The binder covers a mostly helical surface of its target, a carboxymuconolactone decarboxylase-like domain-containing protein. This surface mixes small and hydrophobic side chains with charged ones, and a 94-residue helical minibinder lies across it. All structures and outcomes here are computed predictions, plausible but untested by experiment.

Target sequence: MHSERFITGQKMLQQVDGKGGDAVIESLQDIAPDFARYLIEFPFGDIYSRPGLDLRSREIATVAALTALGNATPQLKVHIAAARHVGLTQEEIIEVIMQMAVYAGFPAALNGLFAAKEVFATR

Starting binder sequence: SDEELRRLLRNPKSLPRVAYQKLNGANTPREARRAKRLVRRILAELGVSEEELREVAEEYAEEAGIEYVEDEDSLSVDFAYAAIHLIGRKLKSR

Structure prediction before any mutation:
């Protein structure tokens, strides 16, 4: 039985991440199925579904945050692919990542650029 | 290795997670080749043909507006997503 938040979140996850979101959910089923549900409901059902910011802008913010955080490269790669899925160009994604050198330093930005290069090479 | 595969198949519920970790954690061509080889063997043991894997990966790429390209030395995100999806589907059908 699924909540309204869950149903909304599944639709939003598909819109943002496409098949990549499904892969994350599948990967959690054997160890943390409740966390997979929370990942659908809160980030996507509650936050991303708010009307105040469009999906393109949300993925820009997400790529920027993950680049600056610097310790979540697998999730950064997921969201670089998601940014392409919602309409950002490779050039726009590179601009977002380069901007993080100003606020998080060159090492974080370089790691972000290398992550983007890997994703673009396969999409 | 054959031993790693046998160990993984004894706990099939973990296979989507293991595939996710191996594929998304591959940062070099060697790691990508190794991860893809392991995942292909898992799929074969689950009864998924190479043709079925390729067809799903091509469908995912087409939905993204690009041509699917399989390169021995790199990892396509569409390959990874298709493989994890197919593993999950086969486990649910059992």
């Amino acid at each position: 039985m699924h909540s309204e938040r869950f149903i909304t979140g599944q639709k939003m996850l598909q819109q943002v991440d496409g098949k990549g979101g499904d892969a994350v959910i599948e990967s959690l089923q054997d160890i943390a199925p409740d966390f997979a549900r929370y990942l659908i409901e809160f980030p996507f059902g509650d936050i991303y579904s708010r009307p105040g910011l469009d999906l393109r802008s949300r993925e820009i913010a997400t790529v920027a945050a993950l680049t600056a955080l610097g310790n979540a490269t697998p999730q950064l790669k997921v969201h670089i692919a998601a940014a392409r899925h919602v309409g950002l160009t490779q050039e726009e994604i590179i601009e977002v990542i380069m901007q993080m050198a100003v606020y998080a330093g060159f090492p974080a930005a370089l790691n972000g650029l290398f992550a983007a290069k890997e994703v673009f090479a396969t999409r | 290795s054959d031993e790693e595969l046998r160990r993984l198949l004894r706990n099939p519920k973990s296979l989507p997670r293991v595939a996710y970790q191996k594929l998304n954690g591959a940062n070099t061509p060697r790691e990508a080749r190794r991860a893809k080889r392991l995942v292909r063997r898992i799929l074969a043991e689950l009864g998924v043909s190479e043709e079925e894997l390729r067809e799903v990966a091509e469908e995912y790429a087409e939905e993204a507006g690009i041509e699917y390209v399989e390169d021995e030395d790199s990892l396509s995100v569409d390959f990874a997503y298709a493989a994890i999806h197919l593993i999950g589907r086969k486990l649910k059908s059992r």

At the start, the binder's second and fifth helices lie against the target stretch from Gly20 to Ile31. Binder Arg17, Asp78 and Lys92 form salt bridges with target Asp30, Arg123 and Glu26, respectively. Each variant is compared with the parent sequence, meaning the best design so far, and all mutations are in the binder.

## Variant 1: S14N and Y81F

Binder Ser14, in the second helix, grazes target Asp30, while Tyr81, in the fifth, rests against target Gly20 and Ala23. The calculation strongly disfavors the pair, and the parent stays.

The binder no longer has a reliable placement. Phenylalanine keeps the ring but lacks the hydroxyl, which may matter, although S14N could also be responsible.

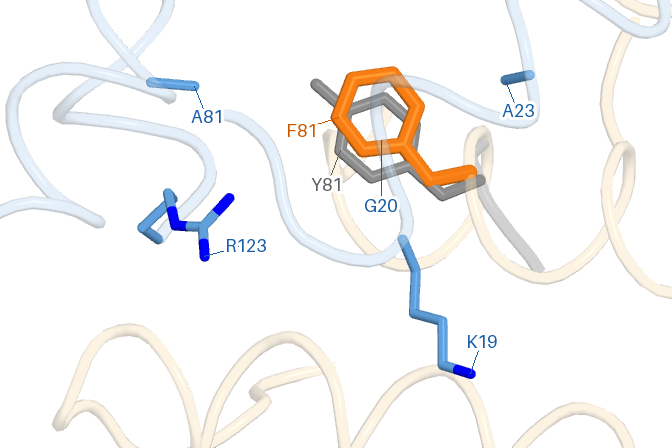
Y81F near target Gly20 and Ala23, with the old side chain in gray, the new one in orange and target residues in blue. Each close-up shows one of several predicted models, with close polar atoms joined by dashes; the text counts only contacts that most of the models share.

## Variant 2: Y81T

This time only binder Tyr81 changes, trading its ring over target Gly20 and Ala23 for a short, branched side chain. The variant scores far below the parent and is dropped.

Again the model cannot place the binder with confidence. Glycine and alanine leave a shallow surface that a broad ring can cover, and threonine probably offers too little area.

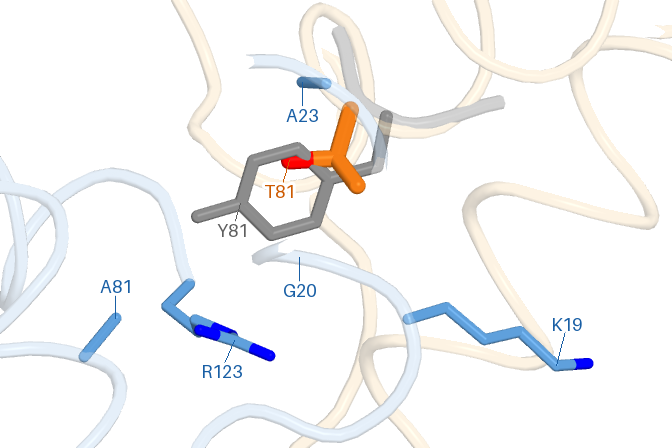
Y81T with target Lys19, Gly20 and Ala23.

## Variant 3: R7E and V77I

Binder Arg7, in the first helix, has no lasting contact with the target, and Val77, in the fifth, touches target Arg123. Together the mutations are predicted to stabilize the complex, and both enter the parent sequence.

Ile77 keeps Arg123 and also reaches target Ala81, although binder Leu75 loses a backbone hydrogen bond to target Thr122. The extra carbon plausibly fills space at the interface. Glu7 stays out of contact, but an indirect contribution cannot be excluded.

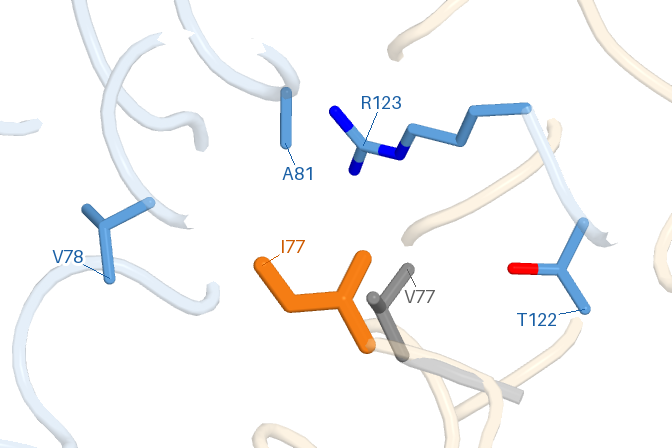
V77I with target Val78, Ala81 and Arg123.

## Variant 4: E63F and G88K

Binder Glu63, in the fourth helix, lies against target Gly18, Lys19 and His85 and hydrogen-bonds to the Lys19 backbone. Gly88, in the fifth, just brushes target Glu26. This combination is heavily disfavored and is set aside.

No dependable binding mode emerges. Phenylalanine cannot make the glutamate's hydrogen bond, and either larger side chain may crowd the interface.

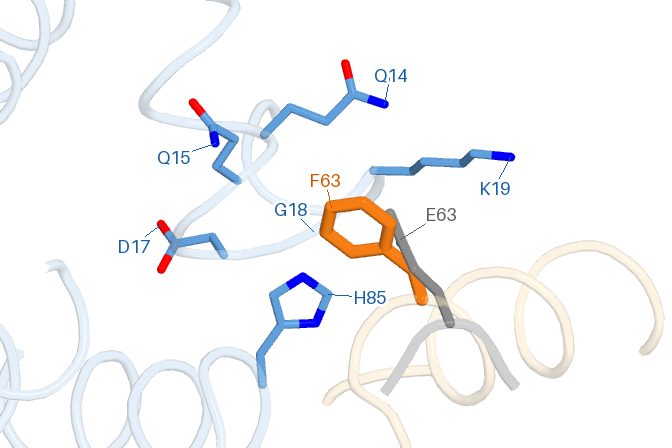
E63F, laid onto the earlier design's pose, near target Gly18, Lys19 and His85.

## Variant 5: L75F, D78W and H85N

Binder Leu75, in a loop, skims target Thr122. In the fifth helix, Asp78 pairs with target Arg123, and His85 hydrogen-bonds to target Asp22. The variant scores above the parent and replaces it.

The binder shifts its position. Trp78 gives up the salt bridge and lies against target Ala81, while Asn85 contacts target Asp22 and Ala23 and hydrogen-bonds to the backbone of Lys19 and Ala23. Phe75 finds no steady partner in this model. Binder Ile66 gains target Phe120, and Ile77 gains target Lys77 and Val119, as a few contacts around target residues 18 to 23 disappear. The gain may come from this overall reseating, and no single mutation can be credited.

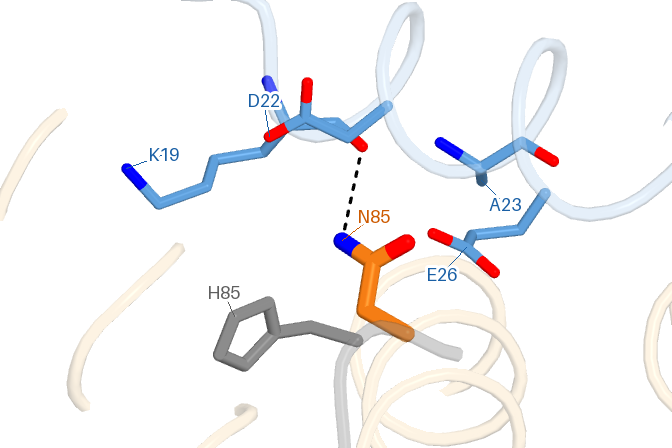
H85N with target Lys19, Asp22 and Ala23.

## Variant 6: E63D

In the shifted complex, binder Glu63 makes only glancing contact with target Lys19 and His85. Shortening it by one carbon is favored by the calculation, so Asp63 is carried forward.

Aspartate sits against Lys19 and hydrogen-bonds to its backbone, and a backbone hydrogen bond links position 63 to target His85. The shorter side chain probably lets this end of the helix settle closer to the target.

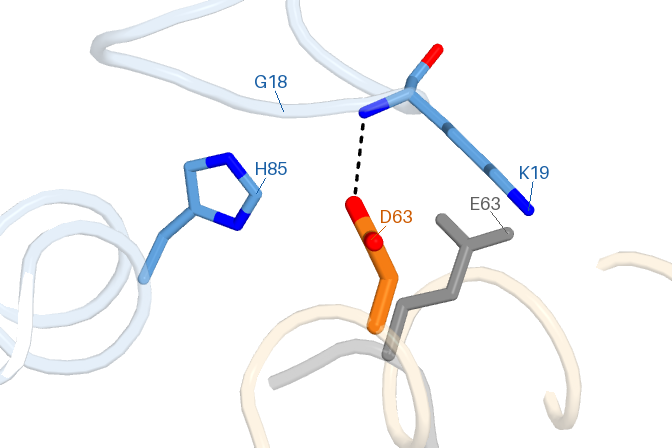
E63D with target Gly18, Lys19 and His85.

## Variant 7: G65A, I66E and N85D

In the loop after the fourth helix, binder Gly65 makes a backbone hydrogen bond to target Arg84, and Ile66 touches target Arg84, Val119 and Phe120. Binder Asn85 sits by target Asp22 and hydrogen-bonds to the Ala23 backbone. The three mutations are predicted to destabilize the complex severely, and none is kept.

The binder's position becomes uncertain. Asp85 would put a negative charge beside target Asp22, alanine may strain a loop shaped by glycine, and Glu66 removes a hydrophobic side chain. This variant cannot separate those effects.

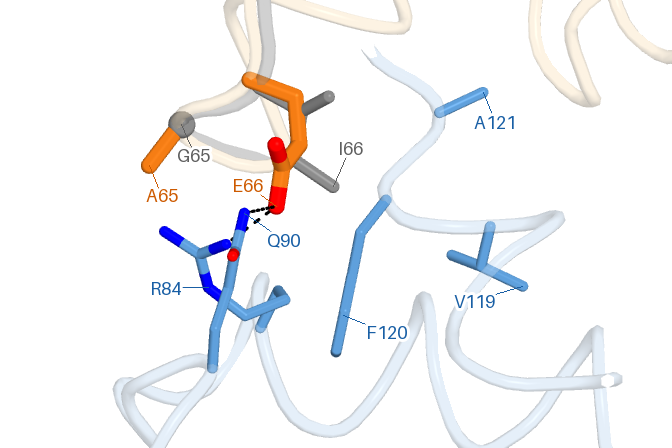
I66E and G65A near target Arg84, Gln90, Val119 and Phe120.

## Variant 8: F75M

In the current model of the parent, binder Phe75 leans on target Lys77. With methionine there, the variant scores about level, and the parent is retained.

Met75 makes no persistent contact, which suggests that the ring's contact with Lys77 contributes little.

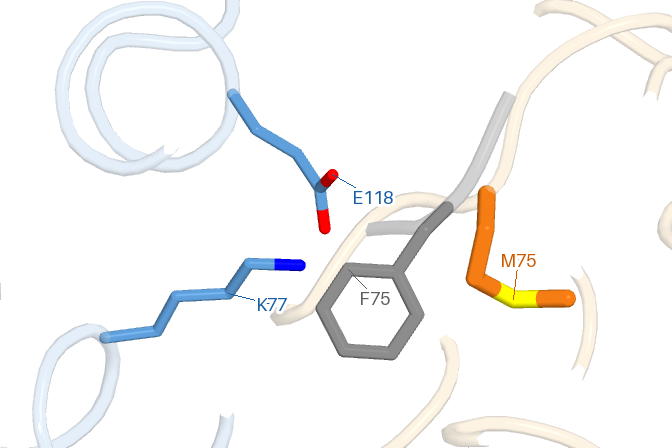
F75M with target Lys77 and Glu118.

## Variant 9: Y60L and I66L

Binder Tyr60, in the fourth helix, covers target Lys19 and Gly20, and Ile66 meets target Arg84, Val119 and Phe120. The double leucine variant falls far below the parent and is discarded.

Leu60 keeps Lys19 but misses Gly20, and Leu66 exchanges Val119 for target Gln90. Binder Asp63 and Asn85 also lose packing against target Lys19 and Ala23, respectively. A looser fit around Gly20 is a likely cause, though Leu66 may share the blame.

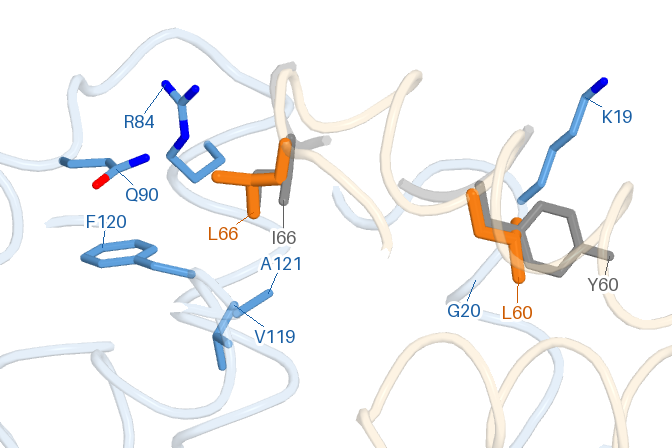
I66L and Y60L with target Lys19, Gly20, Arg84, Gln90 and Phe120.

## Variant 10: S14A, I66V and I77M

Binder Ser14 is at the fringe of target Asp30, Ile66 touches target Arg84, Val119 and Phe120, and Ile77 rests on target Lys77 and Val78. The calculation disfavors this set, leaving the parent in place.

Ala14 is as peripheral as serine. Val66 retains only Phe120, and Met77 trades Val78 for target Ala81 and Val119. Binder Asn24 loses target Pro74, and Trp78 loses a hydrogen bond to the target Val119 backbone. Weaker contact with Arg84 and Val78 may account for the decline.

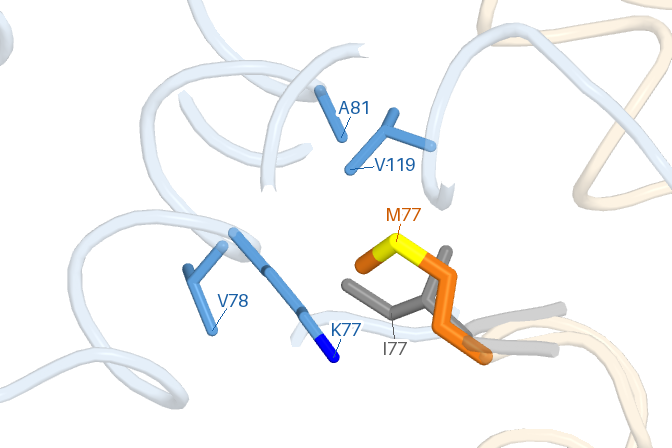
I77M with target Lys77, Val78, Ala81 and Val119.

## Variant 11: N24M

Binder Asn24, in the second helix, touches target Pro74. Methionine leaves the predicted stability essentially unchanged and is not adopted.

Met24 contacts the same proline, and binder Phe75 picks up target Glu118. Added hydrophobicity seems to do little here when the side chain reaches no new partner.

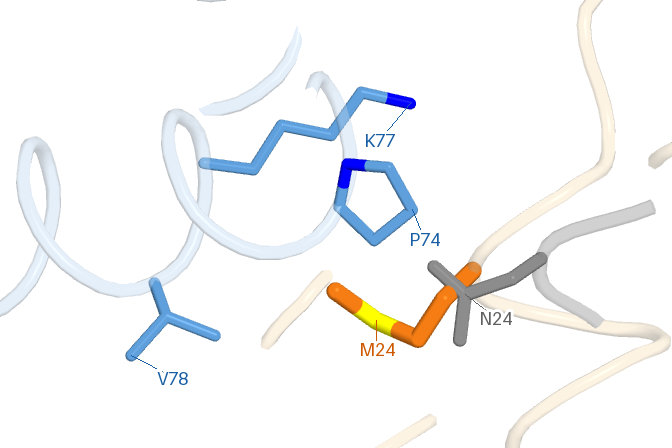
N24M with target Pro74 and Val78.

## Variant 12: D63T and F75K

Binder Asp63 hydrogen-bonds with target Lys19 and His85, while Phe75 lies against target Lys77. The calculation has no clear preference between this variant and the parent, which stays.

Thr63 only grazes His85. Lys75 comes near the like charge of Lys77 but contacts target Glu118, as binder Ile77 now does too. Gains and losses may cancel, or the aspartate's hydrogen bonds may matter less than its compact size.

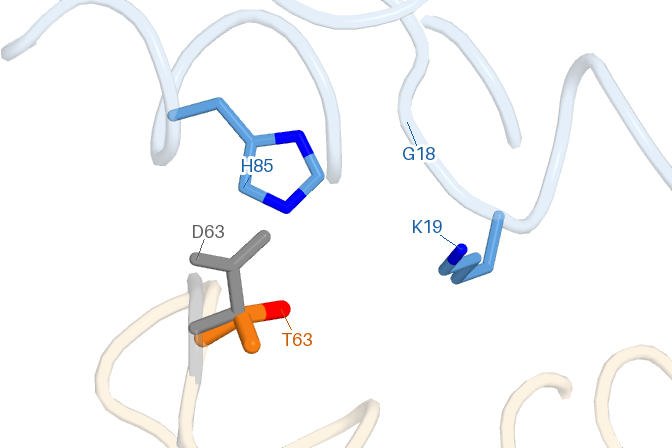
D63T with target Gly18, Lys19 and His85.

## Variant 13: Y60Q, D63Y and K92R

Binder Tyr60 spans target Lys19 and Gly20, Asp63 links target Lys19 and His85, and Lys92, in the fifth helix, pairs with target Glu26. A large destabilization is predicted, and the variant is rejected.

Arg92 preserves the salt bridge, so suspicion falls on the other mutations. Gln60 loses Gly20, and Tyr63 touches His85 without the former hydrogen bonds. As with E63F, a ring may be too bulky at position 63.

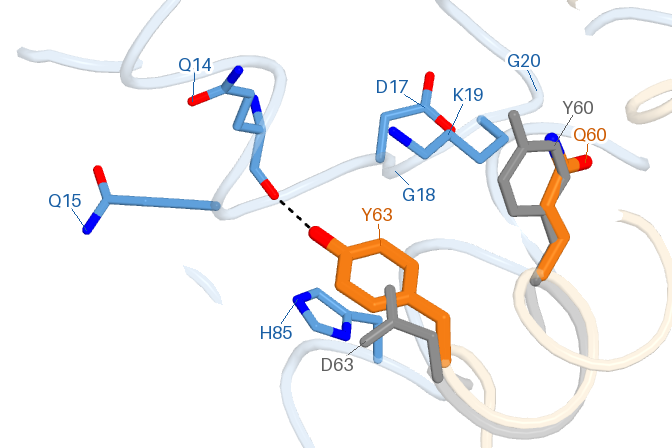
D63Y and Y60Q with target Lys19, Gly20 and His85.

## Variant 14: N24F and D73E

Binder Asn24 contacts target Pro74, and Asp73, in a loop, has no regular partner on the target. This pair is favored and becomes part of the parent sequence.

Phe24 reaches both Pro74 and target Val78, while Glu73 remains away from the interface. Binder Phe75 gains target Glu118, but that also happened with N24M, to no benefit. The ring's wider coverage of a hydrophobic patch is the likelier explanation, though it is not tested alone.

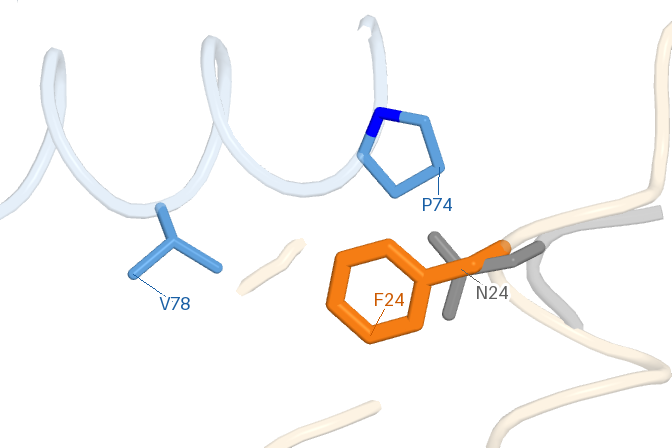
N24F with target Pro74 and Val78.

## Variant 15: E59S, Y60T and D63Y

All three positions lie in the binder's fourth helix and contact target Lys19. Glu59 forms a salt bridge with it, Tyr60 also covers target Gly20, and Asp63 hydrogen-bonds to both Lys19 and target His85. The variant scores well below the parent and goes no further.

Ser59 leaves the interface, Thr60 keeps only Lys19, and Tyr63 keeps only His85. Binder Asn85 gains a hydrogen bond to the target Lys19 backbone, but Phe24 and Ile77 lose target Val78, and Ile66 loses target Val119. Disturbing this helix appears to loosen distant contacts too.

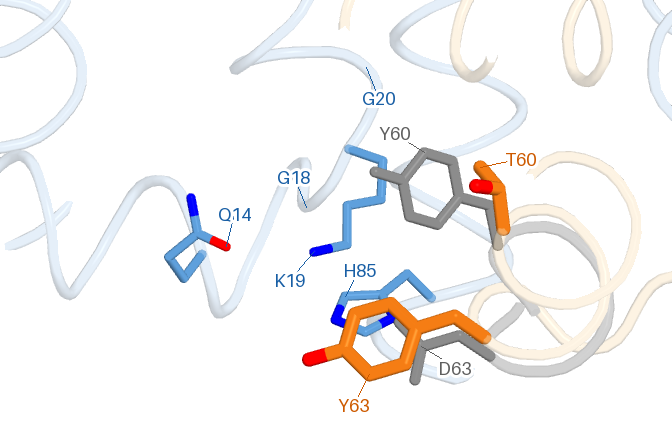
D63Y and Y60T with target Lys19, Gly20 and His85.

## Variant 16: E67I and Y81P

Binder Glu67, in a loop, lightly touches target Ala121, and Tyr81 lies over target Gly20 and Ala23. The calculation disfavors the changes by a wide margin, so neither is retained.

Ile67 merely skims target Thr122 and Arg123. Pro81 keeps Gly20 but loses Ala23, and binder Asn85 loses a hydrogen bond to the Gly20 backbone. Proline removes the ring and tends to distort helices, making it the more probable cause.

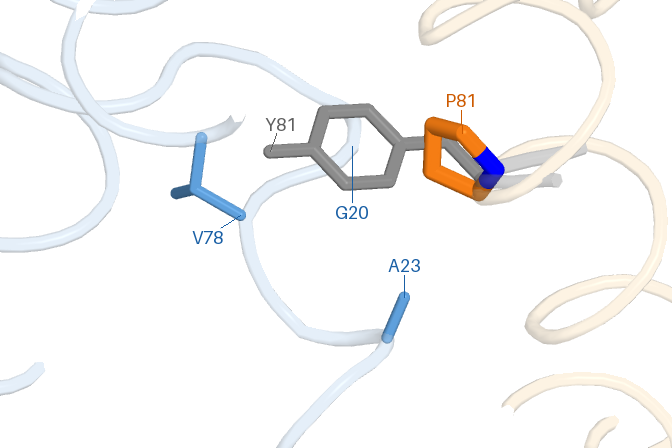
Y81P with target Gly20, Ala23 and Val78.

## Variant 17: D63G, I66E and G88A

Binder Asp63 hydrogen-bonds to target Lys19 and His85, Ile66 contacts target Arg84, Val119 and Phe120, and Gly88 sits just at the edge of target Glu26. These mutations are predicted to stabilize the complex, and all are kept.

Gly63 retains the backbone hydrogen bond to His85, which binder Ala64 now touches as well, perhaps because there is more room. Glu66 gives up the hydrophobic partners for a salt bridge with Arg84 and a hydrogen bond to target Gln90. Ala88 rests against Glu26 and should suit a helix better than glycine. Any of these may contribute. I66E was also present in variant 7, so that poor result probably reflects its companion mutations or the different background.

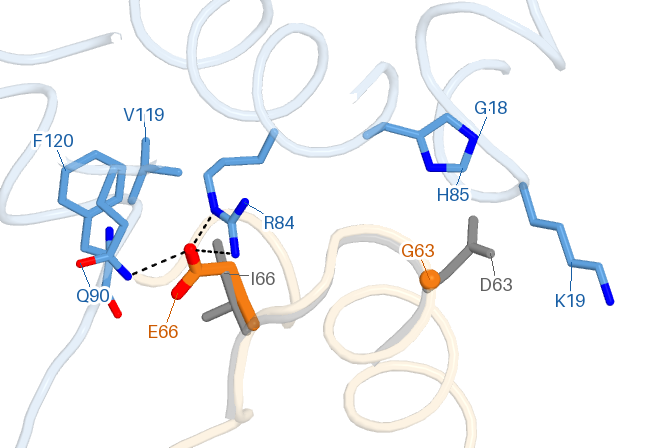
I66E and D63G with target Lys19, Arg84, His85 and Gln90.

## The resulting design

Variant 17 is the best design overall. It scores far above the start, and its interface is predicted with confidence. Relative to the starting binder, it carries R7E, N24F, E63G, I66E, D73E, L75F, V77I, D78W, H85N and G88A.

Final binder sequence: SDEELRELLRNPKSLPRVAYQKLFGANTPREARRAKRLVRRILAELGVSEEELREVAEEYAEGAGEEYVEDEESFSIWFAYAAINLIARKLKSR

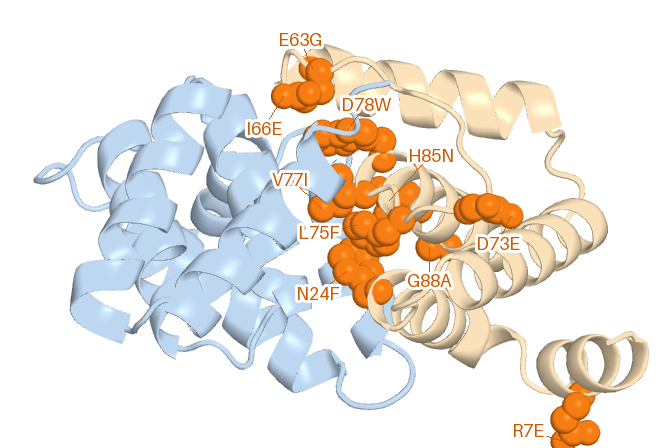
The whole final complex, with the target in pale blue, the binder in pale orange and side chains that differ from the start as orange spheres.

## What this target wants from a binder

The predictions favor tyrosines at binder positions 60 and 81, covering target Lys19, Gly20 and Ala23. Every variant that replaces either one scores far lower, although only Y81T is tested alone. Beside them, the favored designs use neutral, polar Asn85 against target Asp22 and the Ala23 backbone.

The target patch formed by Pro74, Val78 and Ala81 appears to suit large hydrophobic side chains, supplied by binder Phe24, Ile77 and Trp78. Near target His85, the calculation prefers a compact residue at binder position 63, with its backbone free to hydrogen-bond. Binder position 75 seems tolerant.

Complementary charges complete the modelled interface: binder Arg17 with target Asp30, Glu59 with target Lys19, Glu66 with target Arg84, and Lys92 with target Glu26. The predictions argue against losing either tyrosine or placing an aromatic ring at position 63. With less certainty, they also argue against an acid at binder position 85, a long side chain at 88, and replacing Gly65.